# Shaping a minibinder against a Thermoprotei peroxiredoxin

A methionine sits on the surface of this Thermoprotei peroxiredoxin, its flexible, sulfur-bearing side chain in the company of a phenylalanine, a proline and a tyrosine. Together with a neighboring glycine-rich stretch, they form the site addressed by a 93-residue minibinder.

Target sequence: MPVSRNIKTLKTTSVLVKPATVVTKIRNFTLTQDIPKGIGGEDKGPTPTEVLLASLAGCIGIVMAYHSERFNVDIDELKIDVEGDYDPRGFMGYNVKAGFTEIRARIEIKSNSPRDRVEELVRFVESHCPISDTLTSPTKVSIKYSLK

Starting binder: EKYEIPMMEPGPGGKFLEKIEVEKIGEKKALVTAFMLENDKPVTKELEVSKENAEENAKKFIEKLKKIFPDGNGRAFKGAFEVILEALEKLFN

This is the structural model for those sequences.
Amino acid sequence: MPVSRNIKTLKTTSVLVKPATVVTKIRNFTLTQDIPKGIGGEDKGPTPTEVLLASLAGCIGIVMAYHSERFNVDIDELKIDVEGDYDPRGFMGYNVKAGFTEIRARIEIKSNSPRDRVEELVRFVESHCPISDTLTSPTKVSIKYSLK
Amino acid sequence: EKYEIPMMEPGPGGKFLEKIEVEKIGEKKALVTAFMLENDKPVTKELEVSKENAEENAKKFIEKLKKIFPDGNGRAFKGAFEVILEALEKLFN
Repeated sequence: MPVSRNIKTLKTTSVLVKPATVVTKIRNFTLTQDIPKGIGGEDKGPTPTEVLLASLAGCIGIVMAYHSERFNVDIDELKIDVEGDYDPRGFMGYNVKAGFTEIRARIEIKSNSPRDRVEELVRFVESHCPISDTLTSPTKVSIKYSLK
Repeated sequence: EKYEIPMMEPGPGGKFLEKIEVEKIGEKKALVTAFMLENDKPVTKELEVSKENAEENAKKFIEKLKKIFPDGNGRAFKGAFEVILEALEKLFN
């Protein structure tokens, strides 16, 4: 199949502020990541693994909100909890999978809209969330480096 | 109330330090617990501290952990000590 001409590129730039704070510029926004002090950081922001879970929750919430009117769903309240399991020894170089082995999302919706419409909206969100798709199917990751 | 301090320190014999918890157990007493793995099985090390000796005993606890995890990250142990003291101050005041 030919490659789509509608592929867009998103860019971020991150800088290390020692010992382990990473400050990321995304358009006119700033995102700060760190690690807890017991792991050698300064606890100045969430960890990268926590941010990954937050990005999934954000994607679910935004896709749901964006399309709710199209599905004739009036959302009164929306709460999304995400958790993930991982073995922290992978980060330390042990021969175990370093990434999440399972991620679970729970969506709580308060709505007086008919149940079947809410269910259609949820199914649409499950199949059209870019973050969920990135996590559940192979995505090429290339890393290049230069040493000064 | 209970304070958790995440850690990630490997040690010899398949040991791995996962976290430290600080929990109030009386008006002037708290429990400091290190949660670790030994050969993939959970193990704990505990120390009861009082308000009067909290800093000294927290320091001794950290030094004991550093002996169990001799190749561990010194910055991590310094950070853990600081958070333990902060937690104890909140629990006793």

Every structure and outcome here is a model's prediction, untested by experiment. Each variant mutates the baseline, meaning the best binder so far, and is compared with it.

## 1. Met8Leu/Lys15Tyr

What's the binding verdict on Met8Leu/Lys15Tyr, given that Met8 rests against target Ile39, Pro88, Phe91 and Met92, and Lys15's backbone hydrogen-bonds to target Tyr94?

Unfavorable: much weaker predicted binding, with no reliable placement on the target. Branched leucine may lack methionine's reach, but the tyrosine could also be responsible.

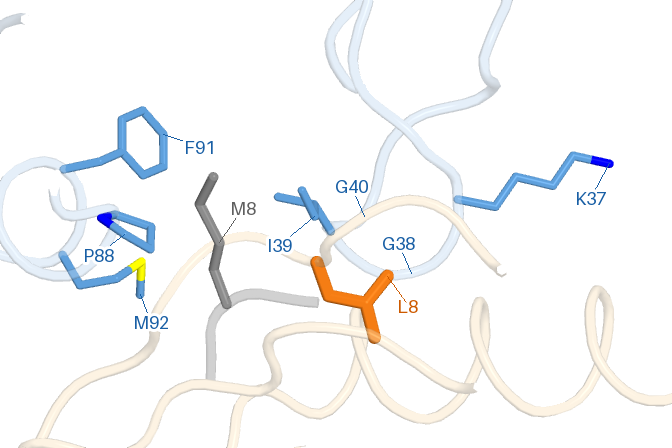
Met8Leu overlaid on the earlier pose near target Ile39 and Phe91, with the old side chain gray, the new one orange and target residues blue. These views use one predicted model apiece and draw its polar contacts as dashes; the discussion ignores those that don't recur across predictions.

## 2. Met7Thr/Glu9Lys/Ala76Leu

Does Met7Thr/Glu9Lys/Ala76Leu make a better or a worse binder, when Met7 touches target Gly38, Ala76 touches target Ile39 and Glu9 has no steady partner?

A far worse binder in the model, which cannot dock it with confidence. Leucine may crowd target Ile39, though the mutations cannot be separated.

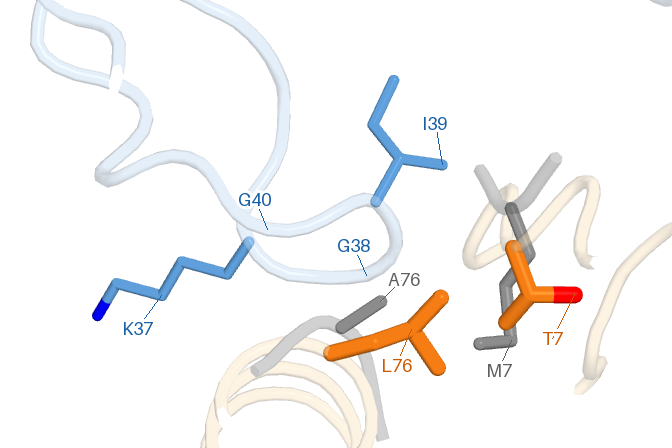
Ala76Leu and Met7Thr beside target Gly38 and Ile39.

## 3. Gly79Glu/Ala80Ile

Is binding stronger or weaker with Gly79Glu/Ala80Ile, which enlarges two residues of the binder's second helix that graze target Lys37 and Gly38?

Much weaker, by prediction, and no dependable complex emerges. The helix probably needs small residues here to approach the target.

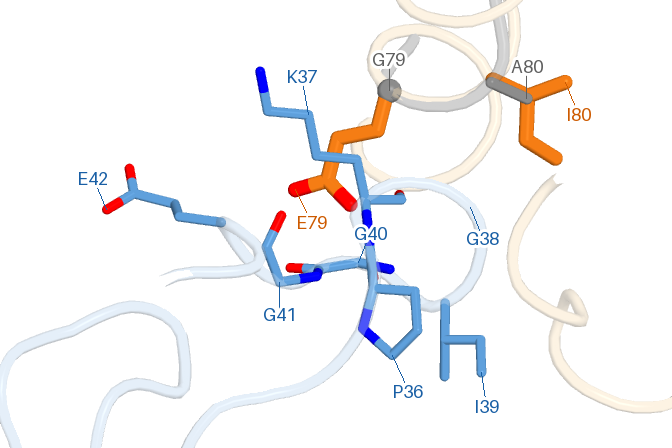
Gly79Glu and Ala80Ile overlaid on the earlier pose near target Lys37 and Gly38.

## 4. Ile5Phe/Arg75Ile

Does Ile5Phe/Arg75Ile weaken or strengthen the grip, given that Ile5 skims target Gly38 and Arg75 lies against target Pro19 and Gly40?

It greatly weakens the predicted grip, leaving the binder's position uncertain. Losing arginine's long reach is a plausible cause, as is phenylalanine's bulk.

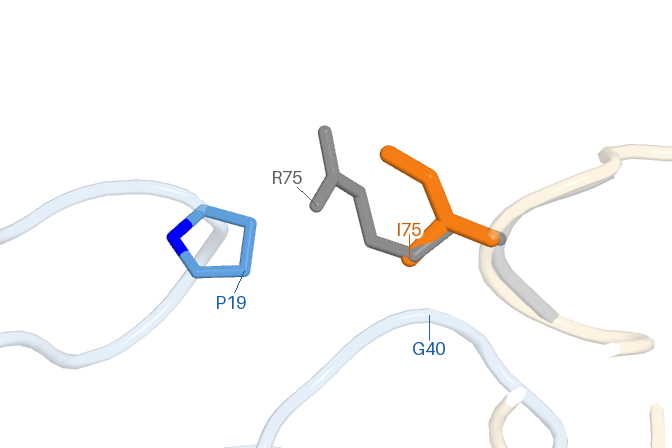
Arg75Ile with target Pro19 and Gly40.

## 5. Met8Trp

What's the verdict on Met8Trp, which replaces the first-strand methionine nestled among target Ile39, Pro88, Phe91 and Met92?

Indifferent: no real change in predicted binding, so the starting design remains the baseline. Tryptophan keeps those contacts and also reaches target Tyr86. This hydrophobic patch apparently has room for a large ring, although the extra contact brings no clear gain.

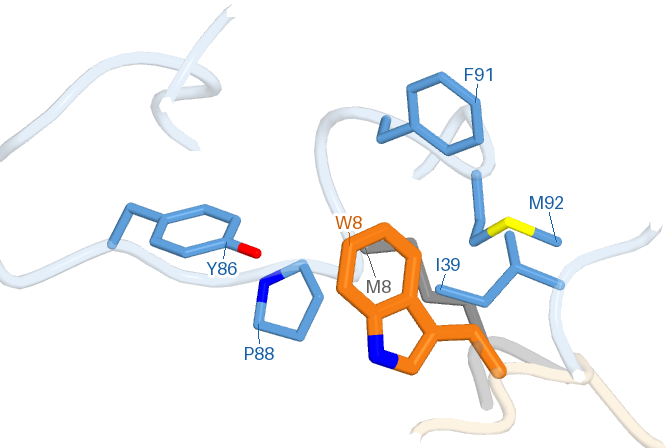
Met8Trp among target Ile39, Tyr86, Pro88, Phe91 and Met92.

## 6. Pro10Arg

Is the binder better or worse with Pro10Arg, which replaces a first-strand proline resting on target Met92?

Better, the model predicts, and this becomes the baseline. Arg10 hydrogen-bonds to the backbone of target Met92 and lies against target Tyr94. The gain likely comes from a long side chain that can donate hydrogen bonds, which proline cannot do.

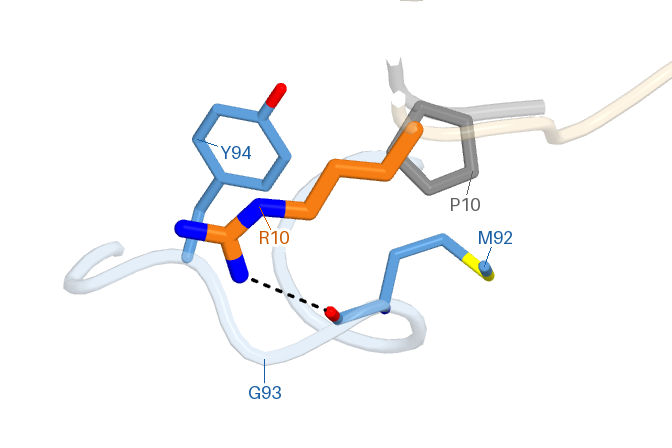
Pro10Arg with target Met92, Gly93 and Tyr94.

## 7. Arg75Asp

Which word fits binding after Arg75Asp removes the arginine lying along target Pro19 and Gly40: stronger or weaker?

Weaker, as computed. Asp75 loses target Pro19 and only brushes target Lys37 and Gly40. Aspartate seems too short to cover this surface, and the reversed charge may contribute.

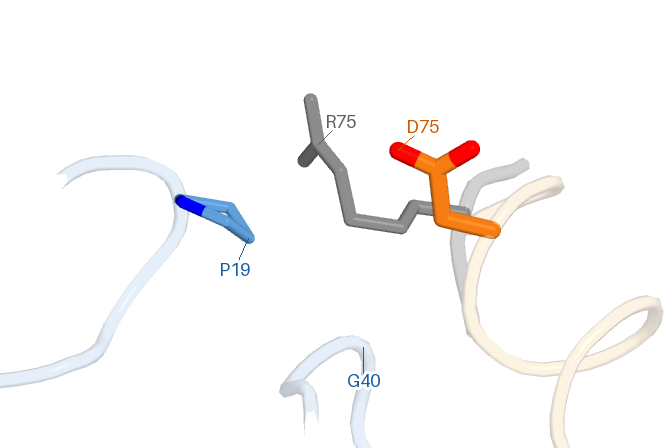
Arg75Asp with target Pro19 and Gly40.

## 8. Pro6Trp/Phe16Trp/Val83Glu

Does Pro6Trp/Phe16Trp/Val83Glu loosen or tighten the grip, where Pro6 meets target Pro36, Phe16 covers target Pro88, Arg89, Met92 and Tyr94, and Val83 meets target Lys37?

It loosens the modelled grip. Trp6 adds target Ile39 and Thr47, but Trp16 loses target Tyr94, and Glu83 sits near the like-charged target Asp43. Binder Met8 and Leu37 also lose target Phe91 and Arg89, respectively. Repulsion and disturbed packing may outweigh the additions.

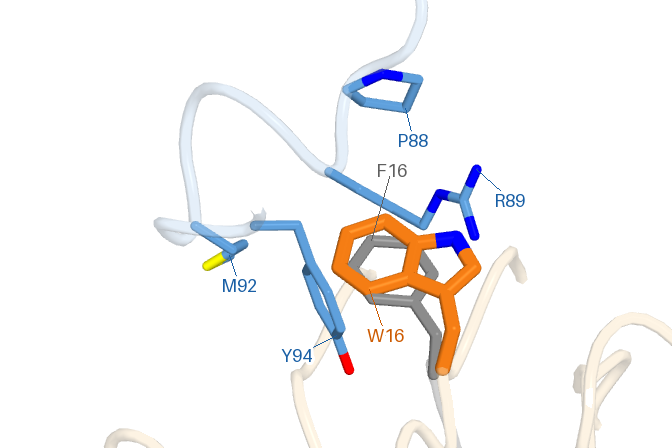
Phe16Trp with target Pro88, Arg89, Met92 and Tyr94.

## 9. Glu82Phe

What's the verdict on Glu82Phe, at a second-helix position that only grazes target Lys37?

Unfavorable: far weaker predicted binding. Phe82 makes no lasting contact with the target. The contacts do not explain so large a drop, though glutamate may supply a longer-range attraction to that lysine.

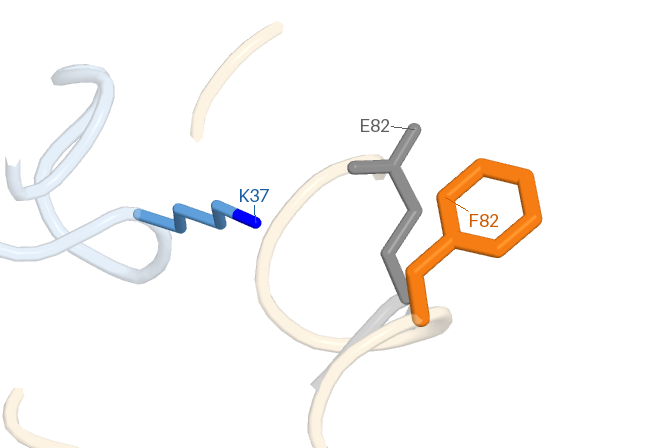
Glu82Phe with target Lys37.

## 10. Met8Arg

Does Met8Arg yield a better or a worse binder, replacing the methionine that contacts target Ile39, Pro88, Phe91 and Met92?

A far worse one is predicted, with no trustworthy bound arrangement. Since methionine and tryptophan both fit, the likely problem is burying a charge among hydrophobic side chains.

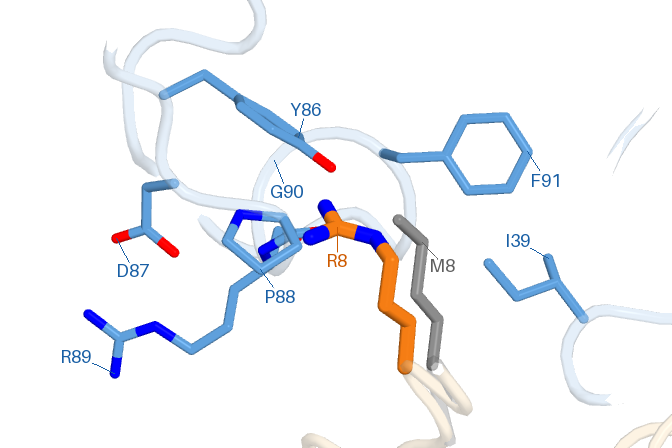
Met8Arg overlaid on the earlier pose near target Ile39, Tyr86, Pro88 and Phe91.

## 11. Pro6Val/Phe16Ile/Asn73His

Is binding stronger or weaker with Pro6Val/Phe16Ile/Asn73His, where Pro6 touches target Pro36, Phe16 spans target Pro88, Arg89, Met92 and Tyr94, and loop residue Asn73 skims target Ile39 and Gly40?

Much weaker, in the prediction. Val6 shifts to target Ile39, Ile16 loses target Pro88, and His73 has no steady partner. Binder Lys15 loses its hydrogen bond to target Tyr94, and binder Leu37 leaves target Arg89. A new hydrogen bond (binder Arg10 to target Tyr94) and salt bridge (binder Glu82 to target Lys37) apparently cannot compensate.

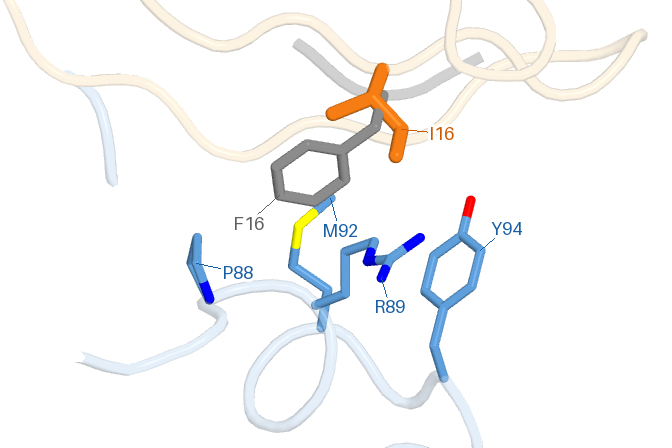
Phe16Ile with target Pro88, Arg89, Met92 and Tyr94.

## 12. Arg10Pro/Asn73Ile/Ala76Met

Does Arg10Pro/Asn73Ile/Ala76Met weaken or strengthen the hold, when Arg10 engages target Met92 and Tyr94, Asn73 brushes target Ile39 and Gly40, and Ala76 abuts that isoleucine?

It sharply weakens the computed hold, and the model finds no convincing fit. Restoring proline presumably gives up arginine's gain, while methionine may overfill position 76.

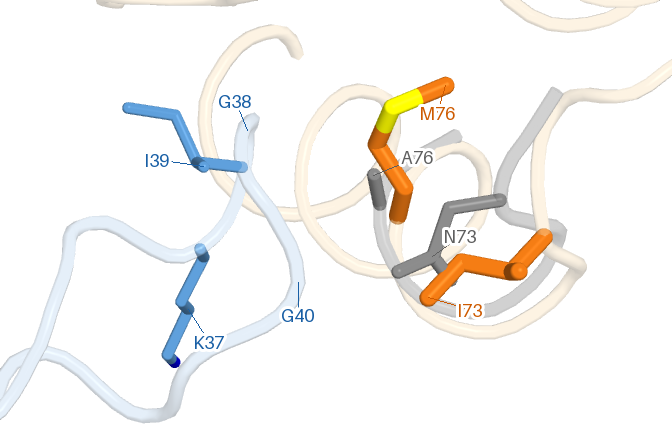
Ala76Met and Asn73Ile beside target Ile39 and Gly40.

## 13. Arg10Ala/Ala76Met/Gly79Tyr

What's the verdict on Arg10Ala/Ala76Met/Gly79Tyr, given that Arg10 holds target Met92 and Tyr94, Ala76 meets target Ile39, and Gly79 skims target Lys37 and Gly38?

Unfavorable: much weaker expected binding, with the docking unresolved. Alanine cannot make arginine's side-chain hydrogen bond, and the larger helix residues may push the target away.

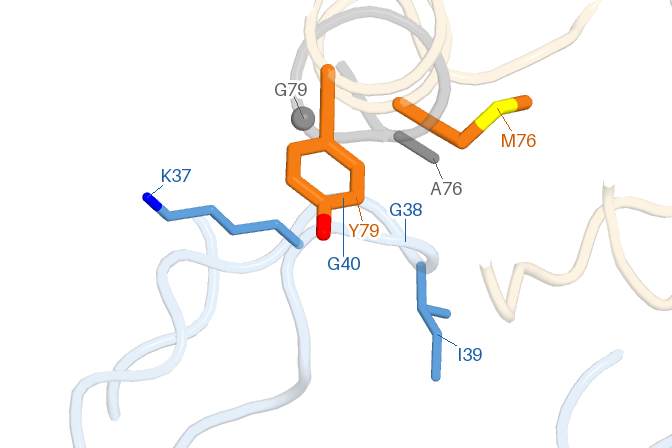
Ala76Met and Gly79Tyr beside target Lys37, Gly38 and Ile39.

## 14. Met8Trp/Lys15Leu

Is Met8Trp/Lys15Leu a better or a worse binder, changing both the methionine in the target's Phe91 patch and the lysine whose backbone bonds to target Tyr94?

A better binder, as modelled, and the new baseline. Trp8 again adds target Tyr86, Leu15 keeps the backbone bond, and binder Arg10 gains a hydrogen bond to the backbone of target Gly93. Met8Trp alone is neutral in the starting design, so the gain may come from Leu15 or from cooperation among these residues.

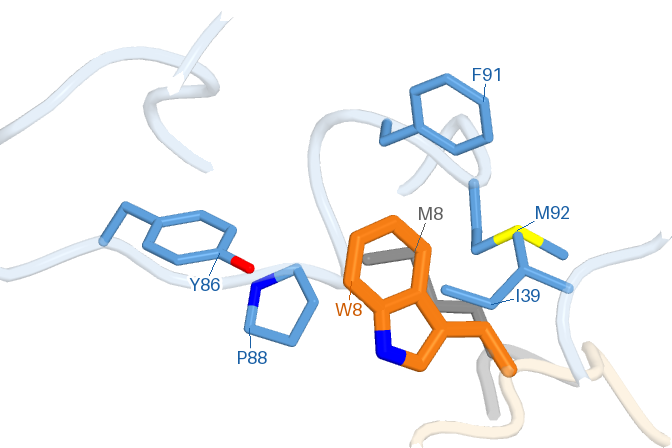
Met8Trp with target Ile39, Tyr86, Pro88, Phe91 and Met92.

## 15. Trp8Met/Arg10Gln/Gly79Asn

Is binding stronger or weaker with Trp8Met/Arg10Gln/Gly79Asn, where Trp8 fills the target's hydrophobic patch, Arg10 engages target Met92, Gly93 and Tyr94, and Gly79 grazes target Lys37 and Gly38?

Far weaker, the model suggests, and it cannot place the binder reliably. Methionine serves at position 8 in earlier baselines, so suspicion falls more on losing arginine or enlarging Gly79.

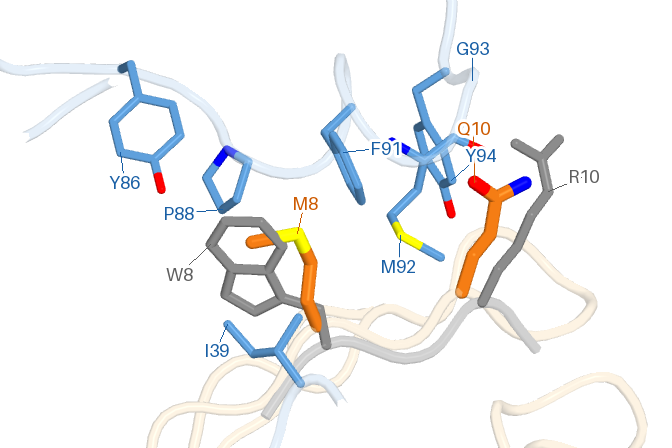
Trp8Met and Arg10Gln with target Tyr86, Phe91, Met92 and Tyr94.

## 16. Pro6Ile/Met7Leu/Ala76Trp

Does Pro6Ile/Met7Leu/Ala76Trp weaken or strengthen the grip, with Pro6 resting on target Pro36 and Ile39, Met7 on target Gly38, and Ala76 on target Ile39?

It greatly weakens the predicted grip. Ile6 and Leu7 keep their partners and binder Arg10 adds packing against target Met92, but Trp76 loses target Ile39 and merely brushes target Gly38. The ring is probably too large for alanine's place, though its effect is not isolated.

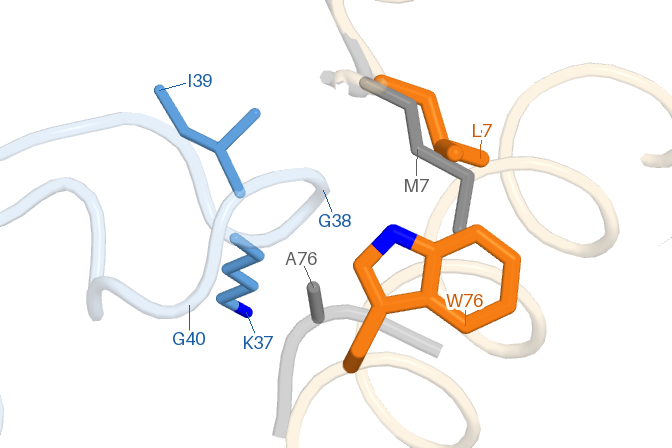
Ala76Trp and Met7Leu beside target Gly38 and Ile39.

## 17. Glu9Gln

What's the verdict on Glu9Gln, which removes the charge from a first-strand residue in slight contact with target Met92?

Indifferent: predicted binding hardly changes, and the baseline stays. Gln9 makes the same glancing contact, suggesting that the negative charge matters little here.

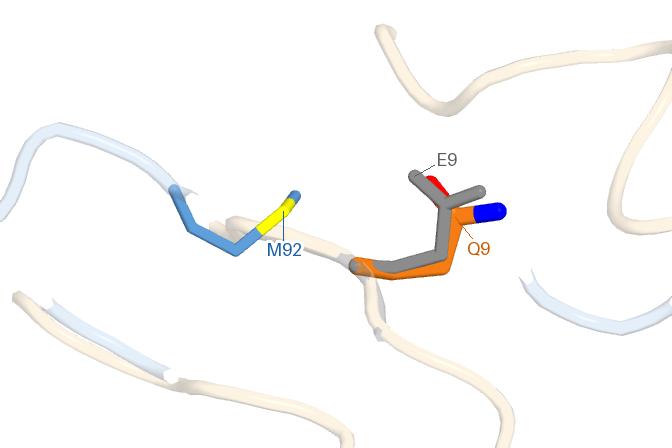
Glu9Gln with target Met92.

## 18. Glu9Gln/Lys45Leu/Ala80Gly

Does Glu9Gln/Lys45Leu/Ala80Gly make a better or a worse binder, when Glu9 skims target Met92, fourth-strand Lys45 has no steady target contact, and Ala80 grazes target Lys37 and Gly38?

A better binder, by prediction, and it becomes the baseline. Contacts at the mutated positions are unchanged, but binder Trp8 gains a backbone-to-backbone hydrogen bond with target Gly38, and binder Glu18 settles against target Pro88. Glycine may allow a closer approach. Glu9Gln alone is neutral, but Leu45 could contribute.

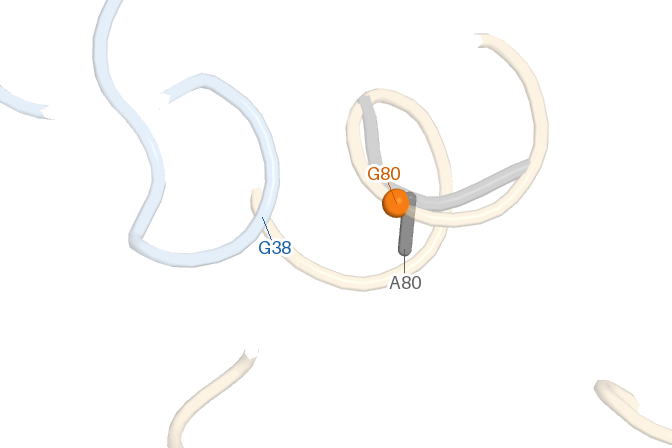
Ala80Gly with target Gly38.

## What does this target want from a binder?

Variant 18 is the best overall. It carries Met8Trp/Glu9Gln/Pro10Arg/Lys15Leu/Lys45Leu/Ala80Gly and is predicted to bind far better than the start, with a confidently modelled interface.

Final binder: EKYEIPMWQRGPGGLFLEKIEVEKIGEKKALVTAFMLENDKPVTLELEVSKENAEENAKKFIEKLKKIFPDGNGRAFKGGFEVILEALEKLFN

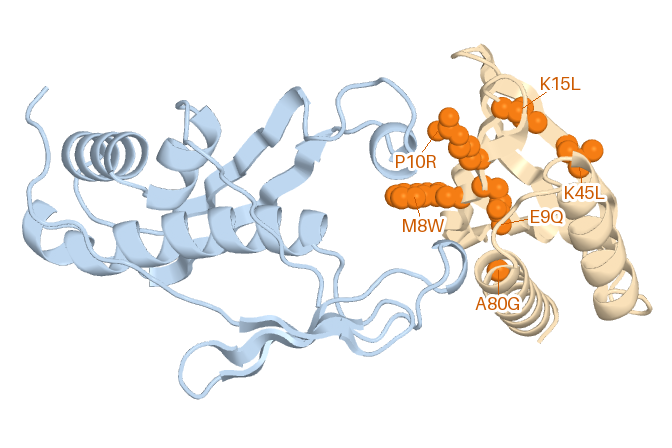
The final complex, with the target pale blue, the binder pale orange and side chains that differ from the start as orange spheres.

On the binder's strands, the predictions favor tryptophan or methionine at position 8, against target Ile39, Pro88, Phe91 and Met92. They also favor arginine at 10, reaching the backbone of target Met92 and Gly93; Pro10Arg is the only mutation that helps when tried alone. The best design retains Phe16 across target Pro88, Arg89, Met92 and Tyr94, a backbone hydrogen bond from position 15 to that tyrosine, and a salt bridge from binder Asp40 to target Arg89.

On the binder's second helix, the predictions favor long Arg75, acidic Glu82 and small residues at 76, 79 and 80, facing target Lys37 through Ile39. Every variant that enlarges one of those small residues fares far worse, although each carries more than one mutation. The predictions argue against such bulk, against a buried charge at position 8 and, more tentatively, against replacing Phe16 or placing an acid near target Asp43.